The target is 6-phosphogluconolactonase from Streptomyces: MRFDLVHLGLGPDGHTASLVPRDPVLEVSDRLVALTTPYMGHQRMTLTYPALARAQQVLWLITGADKREPLSRLVAGDRSIPAGRVEAAASLVLADAAAGQGPARVDAQSPARP

The starting nanobody (both chains are numbered sequentially): DVQLVESGGGLVQPGGSLRLSCAASGDIFGIDTFGWYRQAPGKQRELVATIYSSGSTNYADSVKGRFTISRDNAKNTVYLQMNSLRPEDTAVYYCNAKRYLGPYVYLMYWGQGTLVTVSS

Predicted complex (target, then binder):
Amino acid sequence: MRFDLVHLGLGPDGHTASLVPRDPVLEVSDRLVALTTPYMGHQRMTLTYPALARAQQVLWLITGADKREPLSRLVAGDRSIPAGRVEAAASLVLADAAAGQGPARVDAQSPARP
Amino acid sequence: DVQLVESGGGLVQPGGSLRLSCAASGDIFGIDTFGWYRQAPGKQRELVATIYSSGSTNYADSVKGRFTISRDNAKNTVYLQMNSLRPEDTAVYYCNAKRYLGPYVYLMYWGQGTLVTVSS
């Protein structure tokens, strides 16, 4: 089974889907869907990294100034955040101006475009 | 769509040289930058070198004077010539490509990586 395109958001802590930092779900490798540990009495269902790796393309939709830092890390391929561990050979990043004007611009040498 | 395939990694002695290749295929028209990144075990992925469509280049301080990024447009291949290799250069090296569609809108592509080990 393979997906053509997966739409993902980005949390201020660098999570995507319900792949939250420090949750054992980040290490699930044998299932496409898994439950997170409970938070305040509730578990969440999430696609796992193996499931996301079946996507041919990933679309990142990212808005808000609180996303500046994790967006720059995502663009740099930083695997220390959950979103950076999504293994997509191709992605499209759609960010608003608030998210795109971050102080941590790892790819700051991007060419100017008219 | 664009695919990036790295090659040329391997085991090399300190002081040695390797040339990495990144072959680009598919709809490569309009790629604005190619870059080499590396990730050592337990560390964040870091930018090593960038080549822009203008031909301009940029390097991380840790590799300046030792590494050279270049591009062969006829072969759609980007190279990283690595000289005077040190054990600290041991990492998986990844090719990256970006096409900018607007100020905050871009397509981004990664290869699967090639391992470079610098050891006696």

All structures and outcomes here are computed predictions, and none was tested experimentally.

Trial 1 made Tyr52Asn/Met108Trp in the binder's CDR2 and CDR3. Neither original residue had assignable contacts, because the starting design had no reliable pose. Upon mutation, the complex was predicted to form less readily. There was still no pose to explain why.

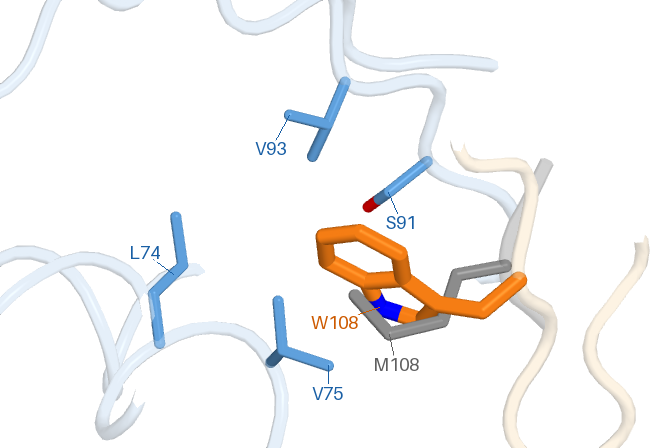
Met108Trp near target Val75 and Ser91, with the old side chain gray, the new one orange and target residues blue. Throughout, dashed lines are the polar contacts of just the one model drawn; the discussion ignores those that don't recur across predictions.

Trial 2 made Tyr106Phe in CDR3 of the same unplaced design. When binding was modelled, the mutation helped, and it was kept. Phe106 lay against target Val75 and Val93 and formed a backbone hydrogen bond with Val93. Removing the hydroxyl probably suited this greasy patch between helix and strand.

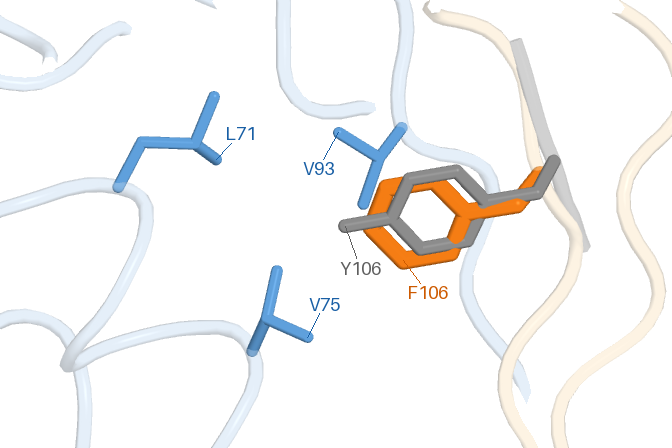
Tyr106Phe near target Leu71, Val75 and Val93.

Trial 3 tried Tyr104Phe, where the tyrosine touched target Ala95, Asp96, Ala97 and Gly100. The predicted consequence was preserved binding, and the mutation was not adopted. Phenylalanine kept those contacts, including the backbone bond to Ala95, and added target Gln101, suggesting the hydroxyl mattered little.

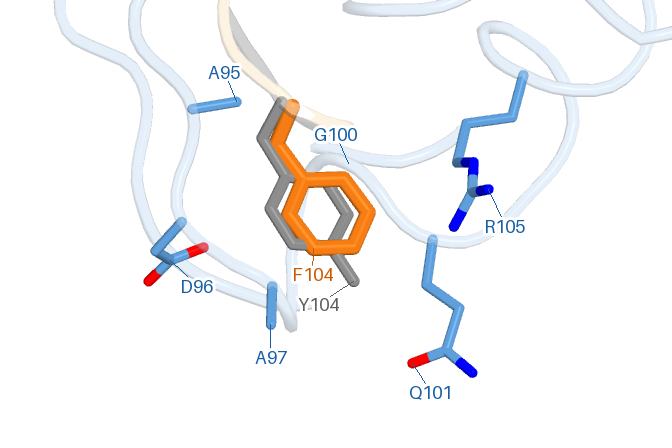
Tyr104Phe near target Ala95, Asp96, Ala97, Gly100 and Gln101.

Trial 4 made Tyr100Gln/Met108Trp. Tyr100 grazed target Arg105 and Asp107, while Met108 paired backbones with target Ser91. With these mutations, the complex was predicted to form far less readily, and no reliable pose remained. Tryptophan may be too bulky here, though it was never tried alone.

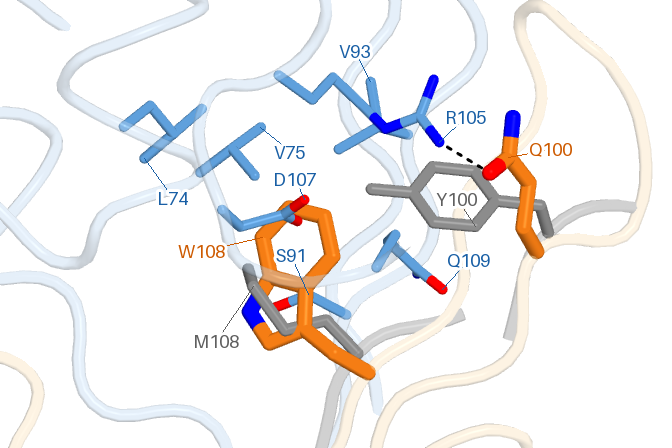
Tyr100Gln/Met108Trp near target Val75, Ser91, Arg105 and Asp107.

Trial 5 combined Tyr52Gly/Phe106Leu. Tyr52 touched target Gln109 and hydrogen-bonded to the backbone of target Asp107, while Phe106 sat on the target valines. The pair neither helped nor hurt predicted binding and was set aside. Leucine kept the valine contacts, but Gly52 had no steady partner and the pose shifted. The tyrosine seemed dispensable at this stage.

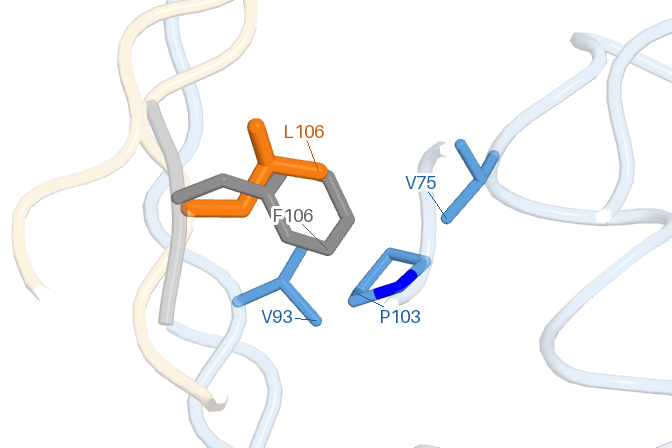
Phe106Leu near target Val75, Val93 and Pro103.

Trial 6 made Lys98Ile/Tyr100Asp. Lys98 formed a salt bridge with target Asp107, which Tyr100 brushed. The computed result was weaker binding, with no dependable pose. Removing a positive charge and adding a negative one beside that aspartate was plausibly unfavorable.

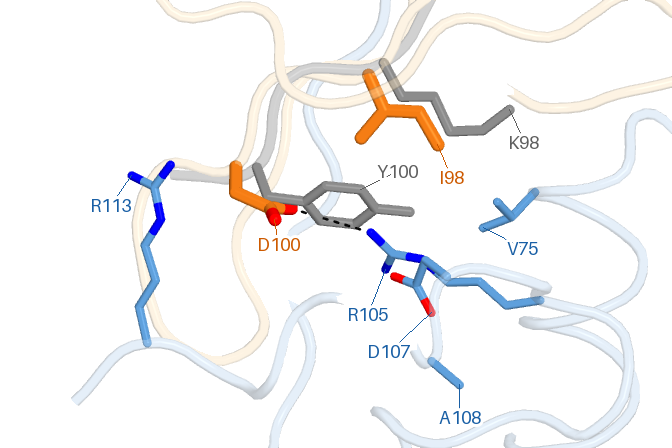
Lys98Ile/Tyr100Asp near target Val75, Arg105 and Asp107.

Trial 7 tried Val105Asn/Met108Leu, at residues touching target Leu94 and Ser91 respectively. The modelled complex formed more readily, making this the best design so far. Asn105 still touched Leu94 and added a hydrogen bond to the backbone of target Ala95, while Leu108 kept the Ser91 pairing. The new bond may have helped, although binder Pro103 lost its bond to target Arg105 and neither mutation was isolated.

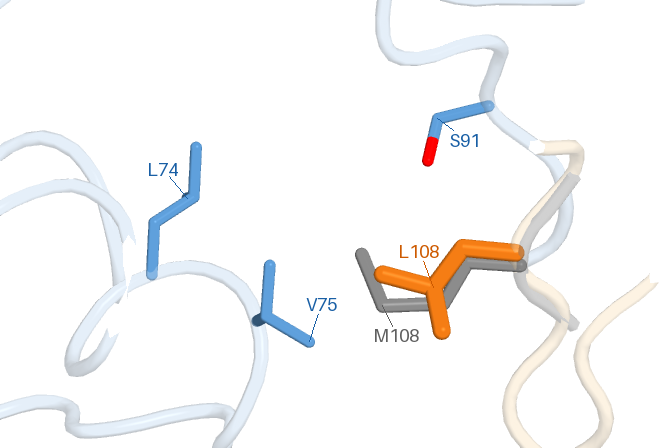
Met108Leu near target Leu74, Val75 and Ser91.

Trial 8 made Gly30Ser/Gly102Ser in CDR1 and CDR3, where neither glycine had a lasting target contact. In the prediction, the pair helped binding, and both were carried forward. The serines had no steady partners either, so contacts did not explain the gain.

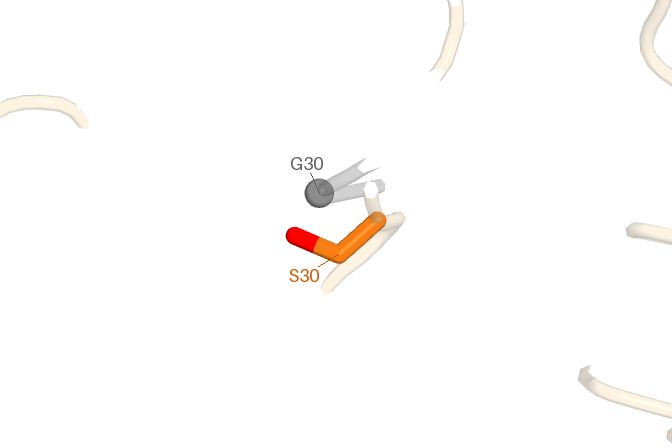
Gly30Ser, with no target residue close enough to draw.

Trial 9 paired Arg99Tyr/Phe106Leu. Arg99 had no regular partner, and Phe106 lay on target Val75 and Val93. The expected consequence was unchanged binding, so neither was kept. Tyr99 reached target Arg113 and binder Tyr100 bonded to target Asp107, but Leu106 lost Val75 and binder Tyr104 lost its backbone bond. Gains and losses may have cancelled.

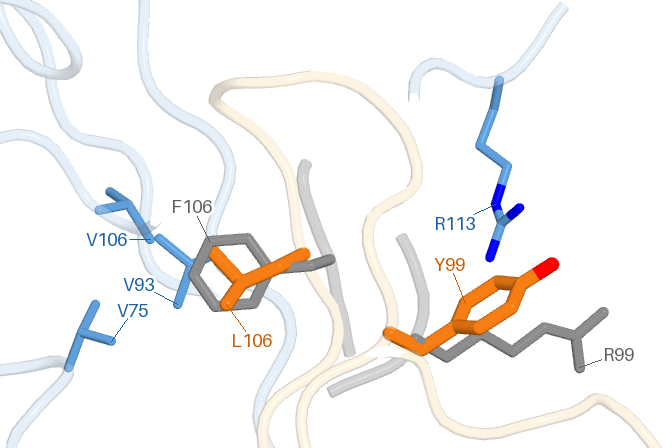
Arg99Tyr/Phe106Leu near target Val75, Val93 and Arg113.

Trial 10 made Tyr104Ile/Phe106Asn, replacing the rings on the target's loop after Ala95 and on its valine patch. Upon these changes, the complex was predicted to form far less readily. The binder could no longer be placed reliably. A polar amide likely suited the valines poorly, and isoleucine may have covered the loop less well.

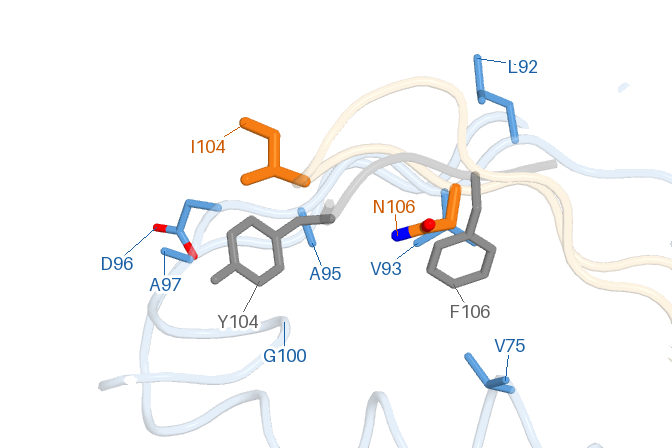
Tyr104Ile/Phe106Asn laid onto the earlier design's pose, near target Val75, Val93 and Ala95.

Trial 11 tried Leu107Ser/Tyr109Arg, whose original side chains rested on target Leu92 and Ala90 respectively. Modelling showed that the pair hurt binding. Arg109 kept Ala90 and bonded to the backbone of target Ser91, but Ser107 only skimmed the strand. Lost hydrophobic packing probably outweighed the new bond.

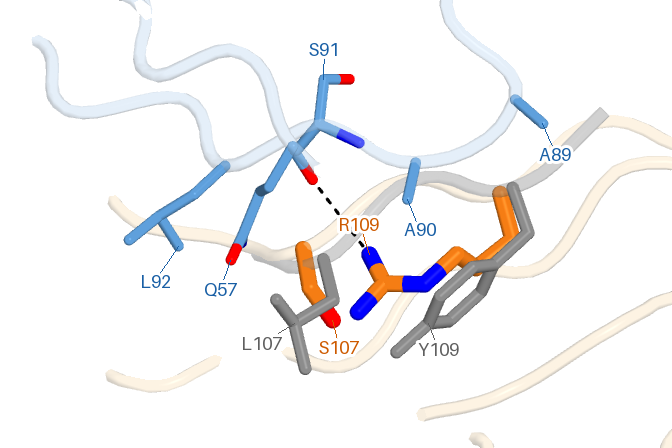
Leu107Ser/Tyr109Arg near target Ala90, Ser91 and Leu92.

Trial 12 made Tyr104Phe/Tyr109Thr, at the tyrosines on the target's loop after Ala95 and on its Ala90. The predicted effect was weakened binding. Phe104 retained its contacts, whereas Thr109 hardly reached target Ala89 and Ala90. Since Tyr104Phe alone had been neutral, the shorter side chain at 109 was the likelier cause.

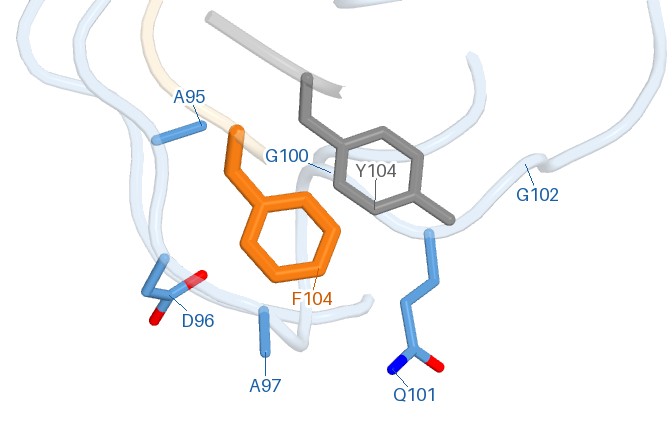
Tyr104Phe near target Ala95, Asp96, Ala97 and Gln101.

Trial 13 tested Phe106Leu alone, at the contact with target Val75 and Val93. The complex was predicted to form as readily as before, and phenylalanine stayed. Leucine touched both valines and binder Lys98 gained Val75, although binder Tyr104 lost its backbone bond. Position 106 apparently needed hydrophobicity more than aromaticity.

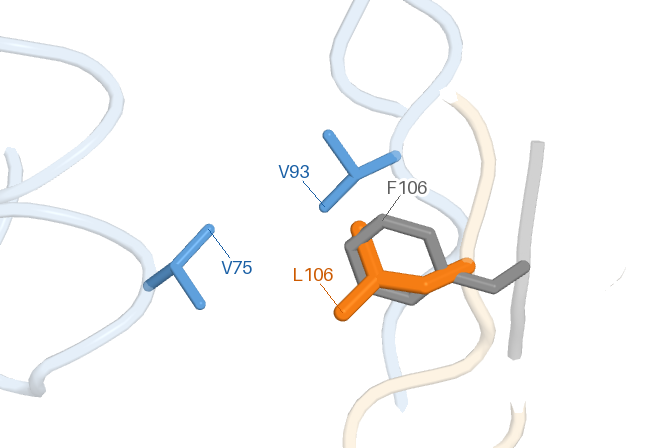
Phe106Leu near target Val75 and Val93.

Trial 14 combined Tyr104Phe/Leu107Ile, at residues on the target's loop after Ala95 and on its Leu92. Computed binding suffered. Ile107 made only glancing contact with target Ser91 and Leu92, and Phe104 lost target Asp96. Given trial 3, isoleucine's branching close to the backbone was the more probable problem.

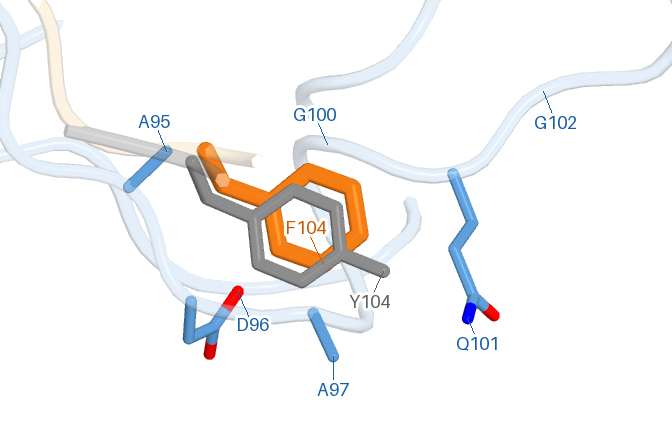
Tyr104Phe near target Ala95, Ala97, Gly100 and Gln101.

Trial 15 made Ser54Asp/Pro103Trp, at binder positions then lacking steady contacts. The predicted consequence was strengthened binding, and this became the best design so far. Trp103 nestled against target Gly102, Pro103, Val106, Ala112, Arg113 and Pro114. Asp54 only brushed target Arg105 and Asp107, but binder Ser56 and Ser53 gained hydrogen bonds to them, respectively. Both the broad indole and the CDR2 bonds could have contributed, offsetting the lost backbone bond of binder Tyr104.

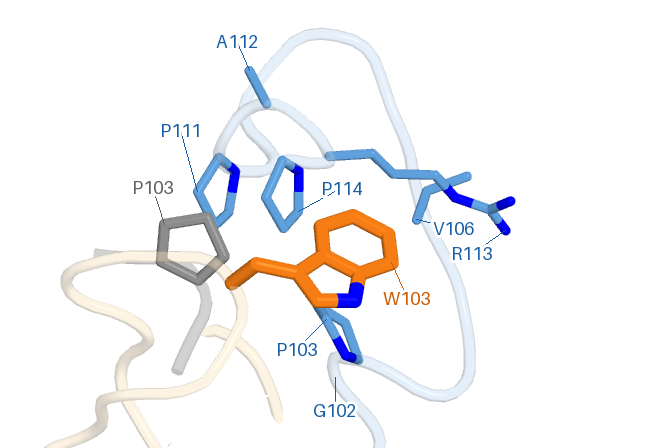
Pro103Trp near target Pro103, Val106, Arg113 and Pro114.

Trial 16 tried Tyr100Phe/Asn105Glu. Tyr100 now touched target Gly102, Pro103 and Pro111, while Asn105 touched target Leu94 and bonded to Ala95. After the swap, the modelled complex formed far less readily. Phe100 lost Pro111, Glu105 lost the Ala95 bond, and the CDR2 serine bonds disappeared. Glutamate's side chain cannot donate a hydrogen bond as asparagine's can, which may explain part of the drop.

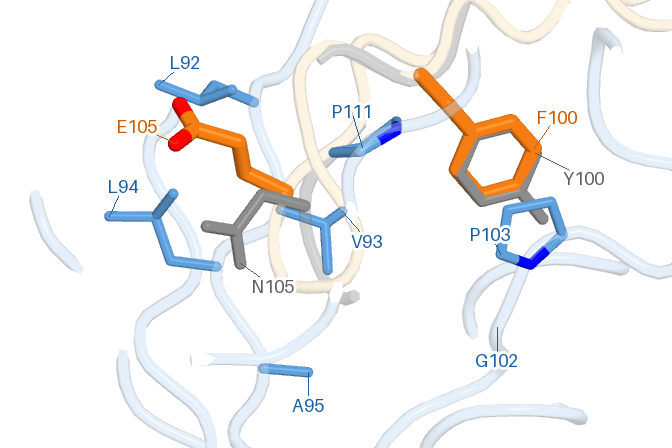
Tyr100Phe/Asn105Glu near target Leu94, Ala95, Pro103 and Pro111.

Trial 17 made Tyr52Asp/Leu108Gly. Tyr52 now lay against target Ala104 and Arg105, and Leu108 paired with target Ser91. The mutations badly hurt predicted binding. Gly108 kept the pairing, but Asp52 lost contact, the pose moved and the CDR2 serine bonds broke. Losing the ring, loosening the backbone with glycine, or both could have been responsible.

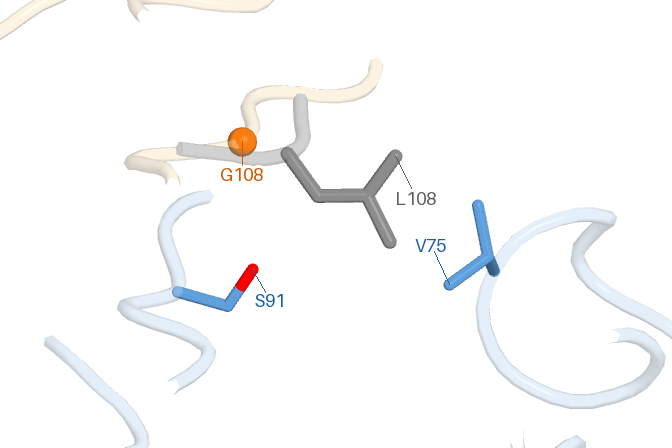
Leu108Gly near target Val75 and Ser91.

Trial 18 paired Tyr52Gln/Tyr104Ser. Tyr52 touched target Ala104 and Arg105, while Tyr104 covered the target's loop after Ala95 and its Pro114. The computed consequence was weaker binding. Gln52 had no steady partner, Ser104 held only Ala95, and the CDR2 serine bonds were lost again. Smaller polar residues apparently could not replace the rings' packing.

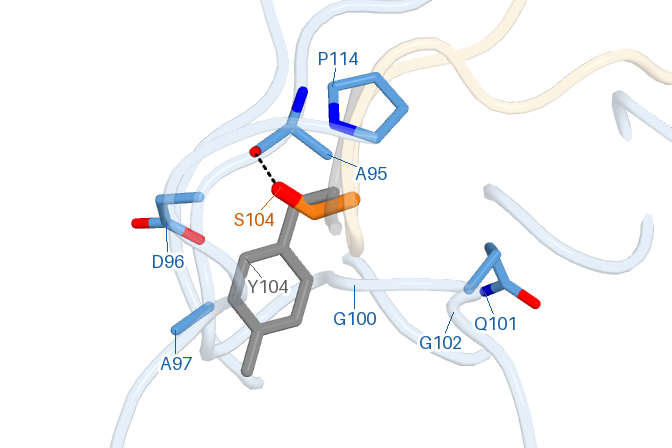
Tyr104Ser near target Ala95, Asp96, Ala97 and Pro114.

Trial 19 made Asp54Trp/Phe106Met. Asp54 grazed target Arg105 and Asp107, and Phe106 occupied the valine patch. With both replaced, the complex was predicted to form far less readily. Met106 kept its contacts, but Trp54 met target Pro111 in a shifted pose, and CDR2 lost its bonds to Arg105 and Asp107. Bulk at 54 was the likelier cause, though it was not isolated.

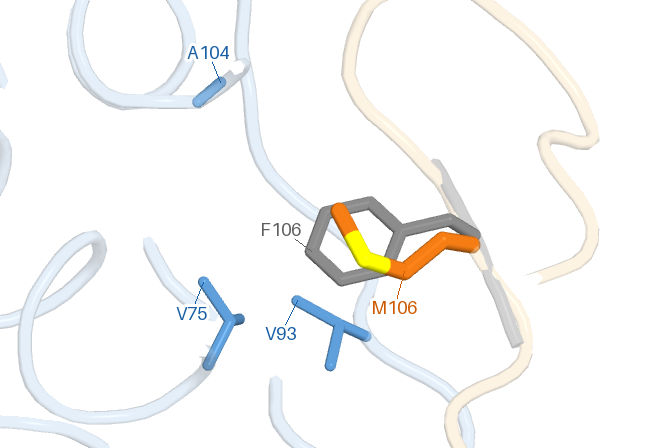
Phe106Met near target Val75, Val93 and Ala104.

The best design overall came from trial 15 and carried Gly30Ser/Ser54Asp/Gly102Ser/Pro103Trp/Val105Asn/Tyr106Phe/Met108Leu. It had a confidently modelled interface and was predicted to bind far better than the start.

Its sequence: DVQLVESGGGLVQPGGSLRLSCAASGDIFSIDTFGWYRQAPGKQRELVATIYSDGSTNYADSVKGRFTISRDNAKNTVYLQMNSLRPEDTAVYYCNAKRYLSWYNFLLYWGQGTLVTVSS

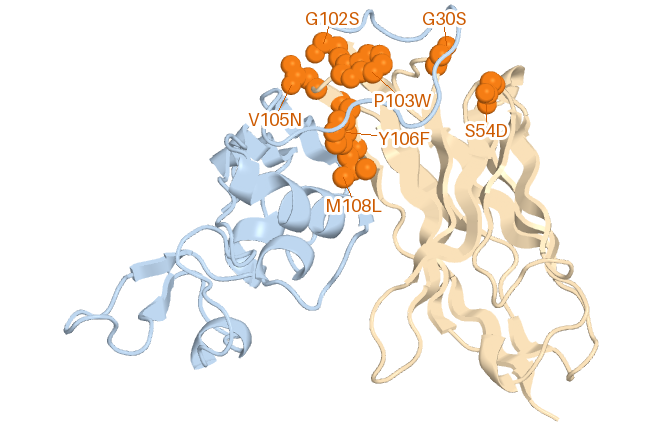
The final complex, with the target pale blue, the binder pale orange and side chains that differ from the start as orange spheres.

The predictions favor a binder running along the target's Ala89 to Ala95 stretch, with backbone bonds from binder Phe106, Leu108 and Trp110 to target Val93, Ser91 and Ala89. On the binder, they favor phenylalanine or leucine at 106 for the valine patch, leucine at 107 for target Leu92, asparagine at 105 for the target's Ala95 backbone, and aromatic rings at 104 and 109. Binder Trp103 and Tyr100 cover the target's proline-rich tail, while binder Tyr52, Ser53 and Ser56 hold the region around target Arg105 and Asp107.

The cautions come mostly from paired mutations and are less certain. In the binder, the predictions disfavor polar residues at 106 or 107, isoleucine at 107, small side chains at 104 or 109, acids at 100 or 105, tryptophan at 54 or 108, glycine at 108, and removing Tyr52 once the CDR2 serines are engaged.